# Design review: a minibinder against stage V sporulation protein S

The target was stage V sporulation protein S from Chloroflexota.

Target sequence: MAELIKVSGQSRSTAVAGAIAGVMREHGYAEIQAIGASAINQAIKAVTIARGYLEQDGIDLVLVPSFIDVEIEGSERTAVRFAVFRRPPTLKAPTNGKVVGQVAAAL

Starting binder sequence: SWAYEPTDKDREIADKVILKNGVDLKKYDVKITGIRLRTKDRDGNDAYLKVFVFEFIDEDGNEQEWVLSLLQTLDGKTLRIYLFVDPVQ

Computed backbone of the complex, before any changes:
Amino acid sequence: MAELIKVSGQSRSTAVAGAIAGVMREHGYAEIQAIGASAINQAIKAVTIARGYLEQDGIDLVLVPSFIDVEIEGSERTAVRFAVFRRPPTLKAPTNGKVVGQVAAAL
Amino acid sequence: SWAYEPTDKDREIADKVILKNGVDLKKYDVKITGIRLRTKDRDGNDAYLKVFVFEFIDEDGNEQEWVLSLLQTLDGKTLRIYLFVDPVQ
């Protein structure tokens, strides 16, 4: 299992997307945690970008959000957890509007 | 953490791979943002997934964002390298 991908409003959506894509290639399942509107926005953008990164691999994504409670500095906060799965081919989804090139090297 | 700095080895890999794709990072003032995650590889062994975003202004004045993903064993052997670029638009 990959560690939880924690996202803040300061997170760079392309870096988060790269992390999502890497986990999805290796495991096919990722979890993202975001607290607050800015972080949630970055997480959704990152999943959207990751769809582009994974297009060459024949992998697409679905996202299932849920509320969770987390403790931050002694206070309980409500966060959104996003469970990310590979989209089964029978579940239709719109194409992503962004085109992404990829170069891969296997070692 | 979103403040992960590339190691010297990570940077050597980045420079070579990105140069092979037509960009010499040494020519630019590059901003690097990085993350490292603990993960499992396809065989179930522990690994680090590192993702670096390289931001620079190219010779035509265009903003560029190149994303490098490295999967490495815990002792630093590189298993997989992926480079992502937007093809413009």

All structures and outcomes here were computed, and none was measured.

## The rim around target R25, E26 and H27

The first step, R80F, replaced a binder arginine that formed a salt bridge with target E26. Predicted affinity fell far below that of the start, which remained the working design. The variant could not be placed reliably on the target, so its contacts were unknown, but losing the charge pair was the likely cause.

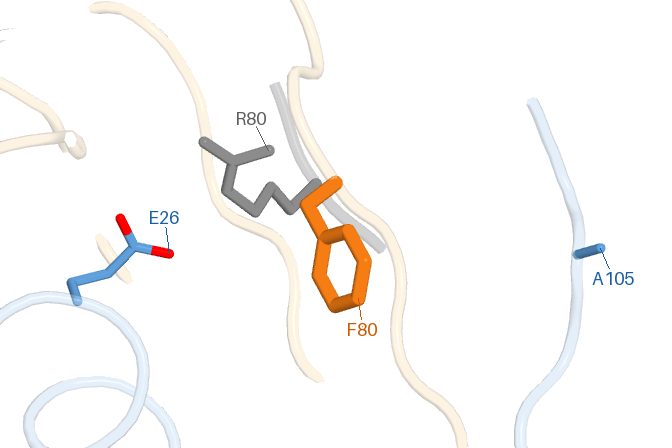
R80F near target E26 and A105, with the old side chain gray, the new one orange and target residues blue. Here and below, any dashes link polar atoms that lie close in one sampled model; only those that persist from model to model count as bonds in the text.

D41H+Y82K changed an aspartate that grazed target E26 and H27 and a tyrosine that lay against target R25. The modelled interaction lost strength, and the pair was dropped. H41 hydrogen-bonded to target E26, while K82 brought a positive charge beside R25. Losing the ring may have hurt, with repulsion adding to the cost.

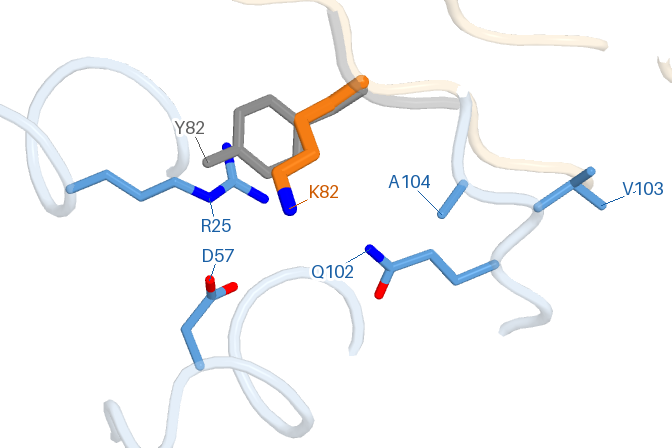
Y82K near target R25, D57 and V103.

R42T removed a side chain that rested on target E26 and formed a salt bridge with it. The binder was predicted to become weaker, so R42 stayed. Threonine kept only the backbone hydrogen bond to E26, suggesting that arginine's reach and charge mattered.

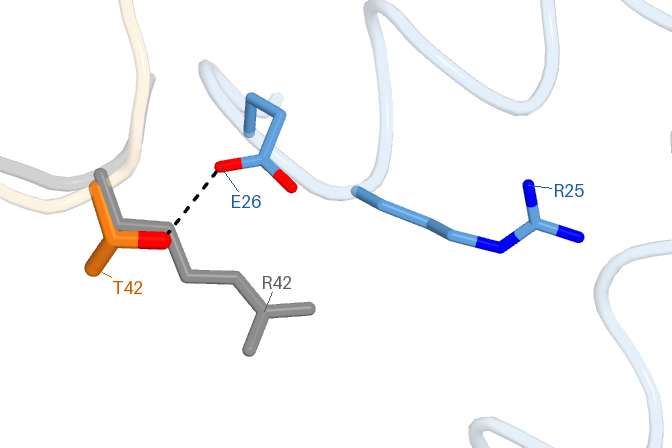
R42T beside target R25 and E26.

K40R exchanged a lysine that touched target M1 and H27, with a backbone hydrogen bond to the latter. Per the model, it probably did not alter affinity, and it was not adopted. R40 made only glancing contacts, while binder R42 gained a hydrogen bond to the target R25 backbone, perhaps compensating.

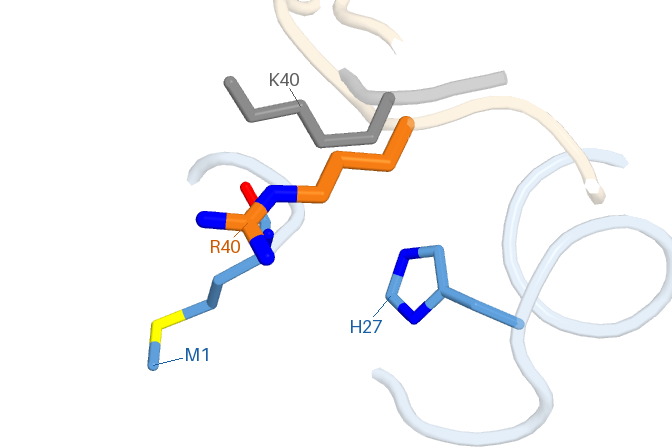
K40R beside target M1 and H27.

T78M+Y82Q altered a loop threonine with no stable target contact and, again, the tyrosine against target R25. Computed affinity stood below that of the working design, which was retained. M78 found no partner, and Q82 still touched R25, but binder R80 now crowded that like charge. Since glutamine is neutral, the missing ring offered an explanation common to both tyrosine replacements, though neither was tested alone.

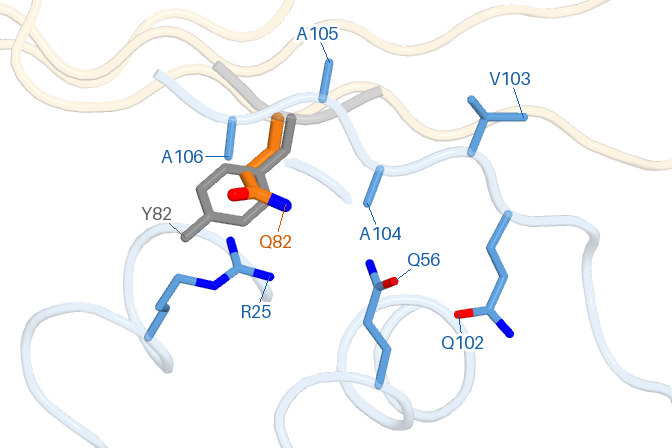
Y82Q near target R25 and Q102 to A106.

## The target's N-terminus and helical face

T39M+E55D changed a threonine that touched target A2 and hydrogen-bonded to H27, and a glutamate salt-bridged to target R12. The predicted interaction gained strength, and this became the working design. M39 lay across target A2, V23 and E26, D55 kept the salt bridge, and binder K40 gained a backbone pairing with target M1. Methionine's longer nonpolar reach plausibly helped, although the step did not separate the mutations.

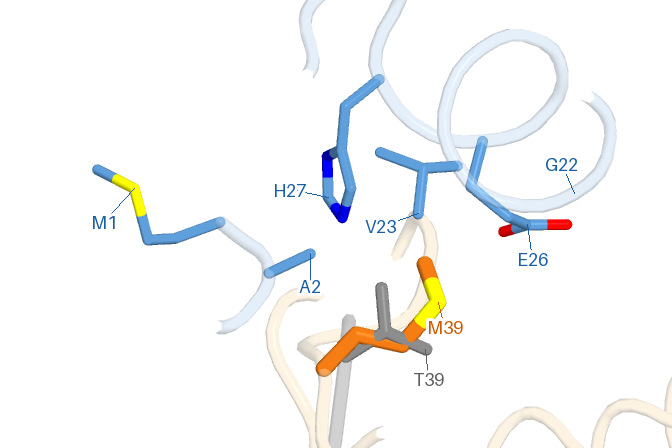
T39M among target A2, V23, E26 and H27.

D86H replaced an aspartate that only skimmed target K98, V100 and G101. The modelled binder became tighter, and the mutation was carried forward. H86 settled against target T14, Y53 and V100 and hydrogen-bonded to Y53, while binder L83 gained a backbone pairing with target V103. A ring able to both pack and hydrogen-bond apparently suited this junction between the target's helices and its C-terminal tail.

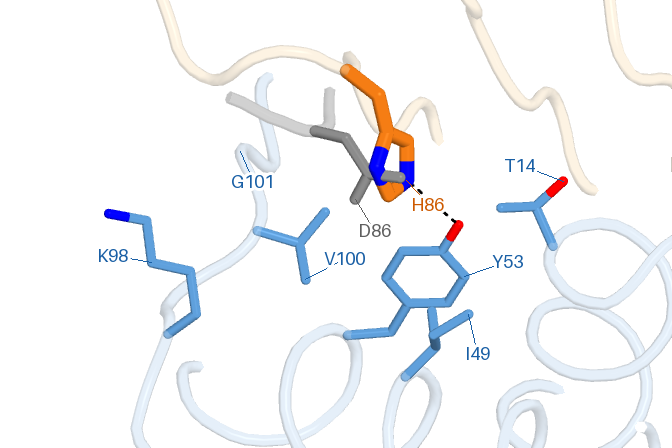
D86H among target T14, Y53, V100 and G101.

M39G+L71I removed the methionine spanning target A2, V23 and E26 and reshaped a leucine that also touched E26. The model indicated that the pair probably lowered affinity, and it was set aside. I71 still reached E26, whereas G39 had almost no contact. Glycine's missing side chain and poor strand preference made it the likelier cause.

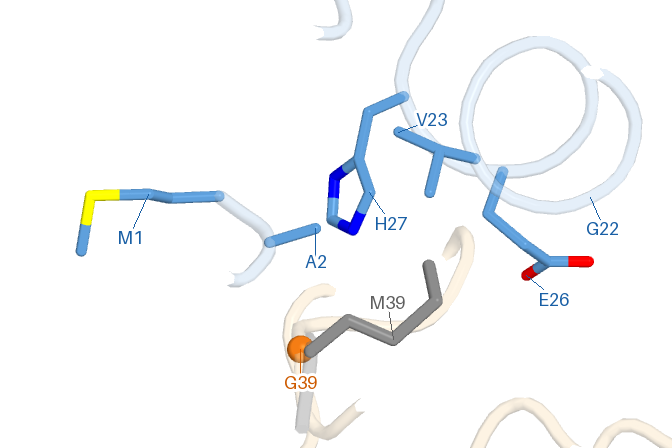
M39G near target A2, V23 and E26.

I35L+D41S changed an isoleucine against target A15 and an aspartate with a backbone hydrogen bond to target H27. Predicted affinity stood level with that of the working design, which was left unchanged. L35 reached target A19 as well as A15, while S41 lost the hydrogen bond. Either both mutations were tolerated or their effects cancelled.

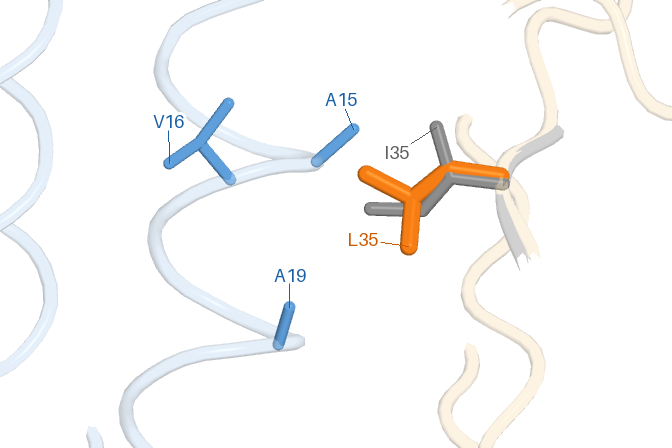
I35L beside target A15, V16 and A19.

## The strands along the target's two ends

W2D+F84Y replaced a tryptophan touching target S11 and V16 and a phenylalanine touching target Y53 and Q102. The computed interaction strengthened, and both mutations entered the working design. D2 made no lasting contact, while Y84 hydrogen-bonded to target R25 and lay against Y53 and V103. Pairing along the tail also shifted, with binder L83 trading a backbone bond to target V103 for one to A105. The new hydroxyl was a plausible contributor, but its effect was not isolated.

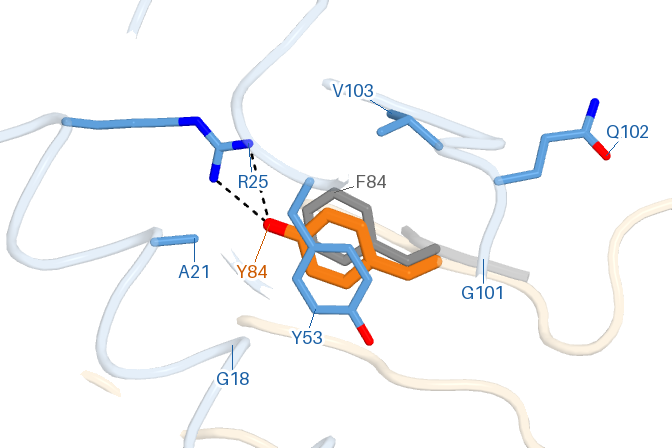
F84Y among target R25, Y53, Q102 and V103.

R38Y changed a residue that held target E3 through backbone hydrogen bonds. The binder was predicted to be neither tighter nor weaker, and R38 stayed. Tyrosine preserved those bonds and added packing against E3, suggesting that the backbone did most of the work here.

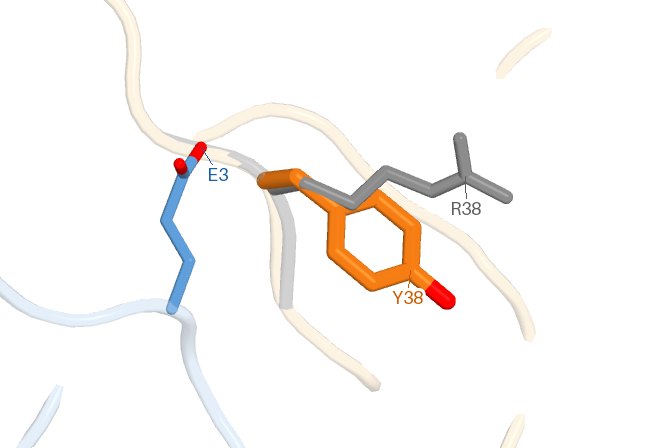
R38Y beside target E3.

L83F+V85Q altered a leucine whose backbone paired with target A104 and A105 and a valine paired with target Q102. According to the model, affinity probably dropped, and neither was kept. F83 touched target V103 but lost its backbone bonds, while Q85 paired with G101 instead. The new side chains seemed to pull the tail into a less favorable alignment.

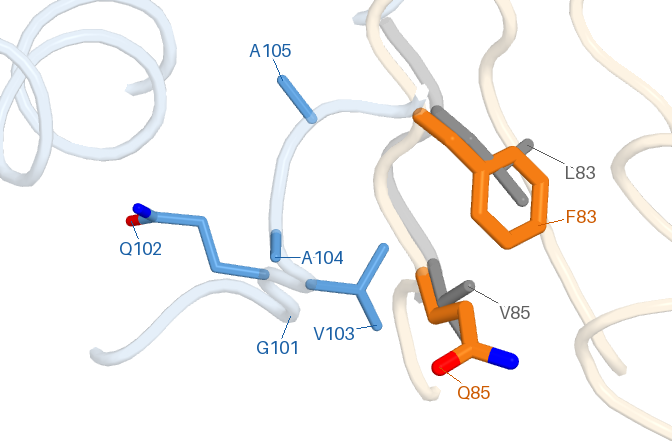
L83F+V85Q along target G101 to A105.

Y82I+H86M replaced the tyrosine against target R25 and A106 and the histidine nestled among target T14, Y53, V100 and G101. Expected affinity fell below that of the working design, so both rings stayed. I82 kept the tyrosine's partners and added target V103, but M86 merely brushed G101. Losing the histidine's packing and hydrogen bonds was the more visible cost, though I82 may have contributed.

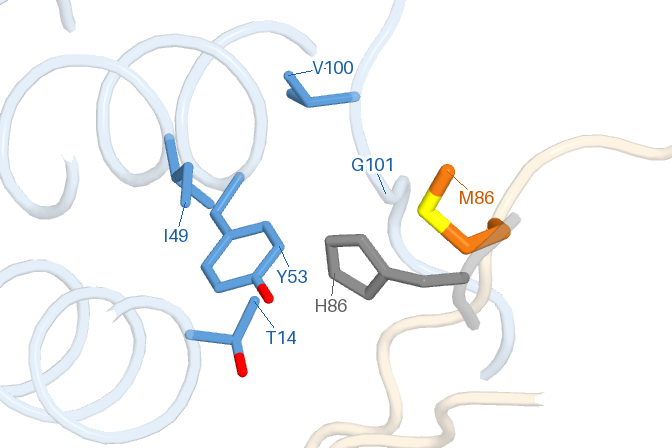
H86M near target T14, Y53, V100 and G101.

V85I+V88P changed the valine paired with target Q102 and a loop valine touching target V99, G101 and Q102. The modelled interaction kept its strength, and the pair was not taken up. I85 preserved the backbone pairing and reached target A104, while P88 had no consistent contact. The loop contacts were perhaps dispensable, or offset by the isoleucine.

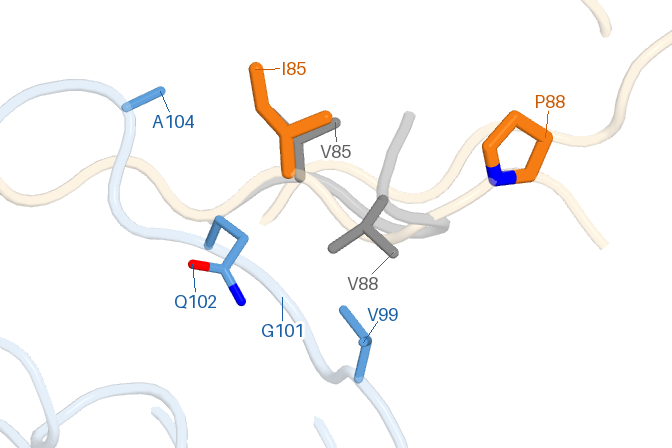
V85I+V88P near target V99, G101, Q102 and A104.

## The helix around target T14 to A19

S69N+V88L enlarged a serine that scarcely reached target G18 and the valine against target V99, G101 and Q102. The binder became weaker in the prediction, and both mutations were discarded. N69 pressed against target G18 and hydrogen-bonded to its backbone, L88 lost the loop contacts, and binder I81 lost its backbone pairing with target L107. Since the proline variant had shed the same loop contacts without a net penalty, crowding by asparagine was a reasonable suspect.

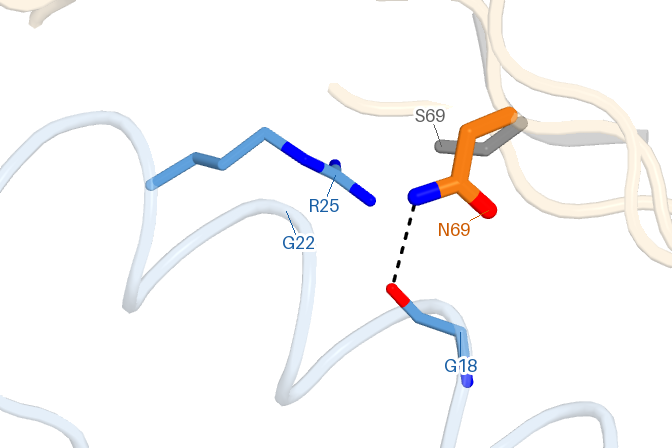
S69N near target G18, G22 and R25.

I35K+L37F replaced the isoleucine on target A15 and a leucine against target E3 and I5. Per the model, the pair probably reduced affinity, and the working design stood. K35 found no stable partner, and F37 traded target I5 for A19. A charge likely suited this nonpolar patch less well than isoleucine or leucine, though the bulkier F37 could also have been responsible.

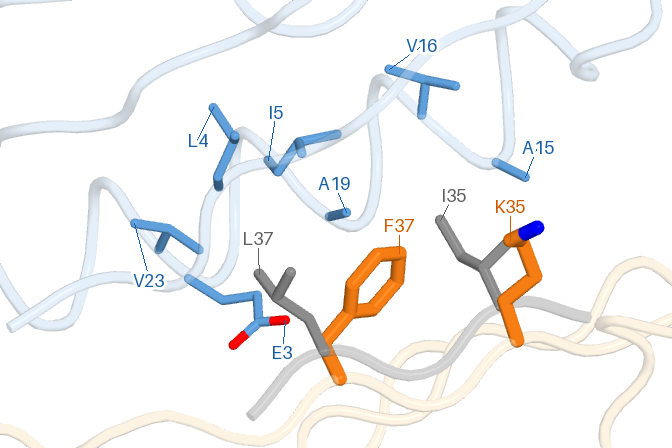
I35K+L37F near target E3, I5, A15 and A19.

H86F exchanged the histidine that hydrogen-bonded to target Y53 and the V100 backbone. Predicted affinity stood below that of the working design, so H86 remained. F86 still touched target T14, V100 and G101, but lost the Y53 contact and the hydrogen bonds. Together with the aspartate and methionine variants, this suggested that the site favored a ring with polar atoms.

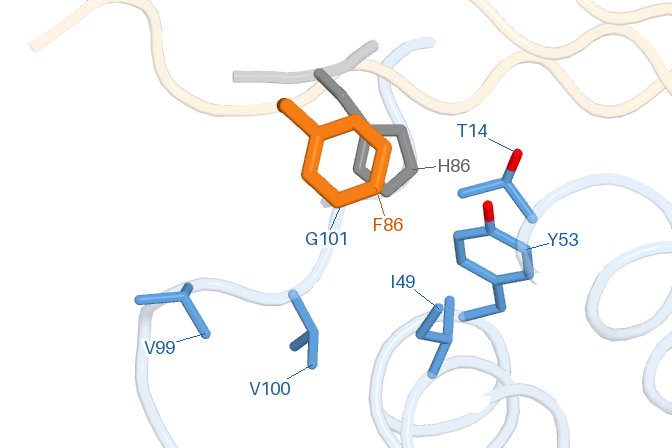
H86F among target T14, Y53, V100 and G101.

## The whole interface

The best design of the series carried W2D+T39M+E55D+F84Y+D86H, and its predicted binding ranked far above that of the start.

Final binder sequence: SDAYEPTDKDREIADKVILKNGVDLKKYDVKITGIRLRMKDRDGNDAYLKVFVFDFIDEDGNEQEWVLSLLQTLDGKTLRIYLYVHPVQ

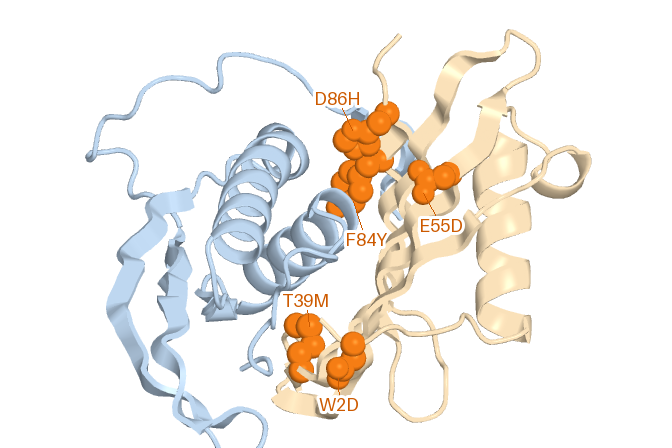
The final complex, with the target pale blue, the binder pale orange and side chains that differ from the start as orange spheres.

The predictions favored arginines at binder positions 80 and 42, both paired with target E26, and a histidine at 86 that packed and hydrogen-bonded at target Y53. These preferences were the clearest because each rested on a single mutation, with R80F the most costly.

Paired mutations pointed more tentatively to a long nonpolar side chain at binder position 39, aliphatic residues at 35 and 37, tyrosines at 82 and 84, and a small residue at 69. The favored models also kept binder D55 and E65 beside target R12, with L83 and a β-branched residue at 85 pairing along the target's tail. Binder positions 38 and 40 tolerated the replacements tried.

The predictions argued against removing the positive charges around target E26, placing lysine beside target R25 or A15, reducing binder position 39 to glycine, or disturbing the final backbone pairing with the tail.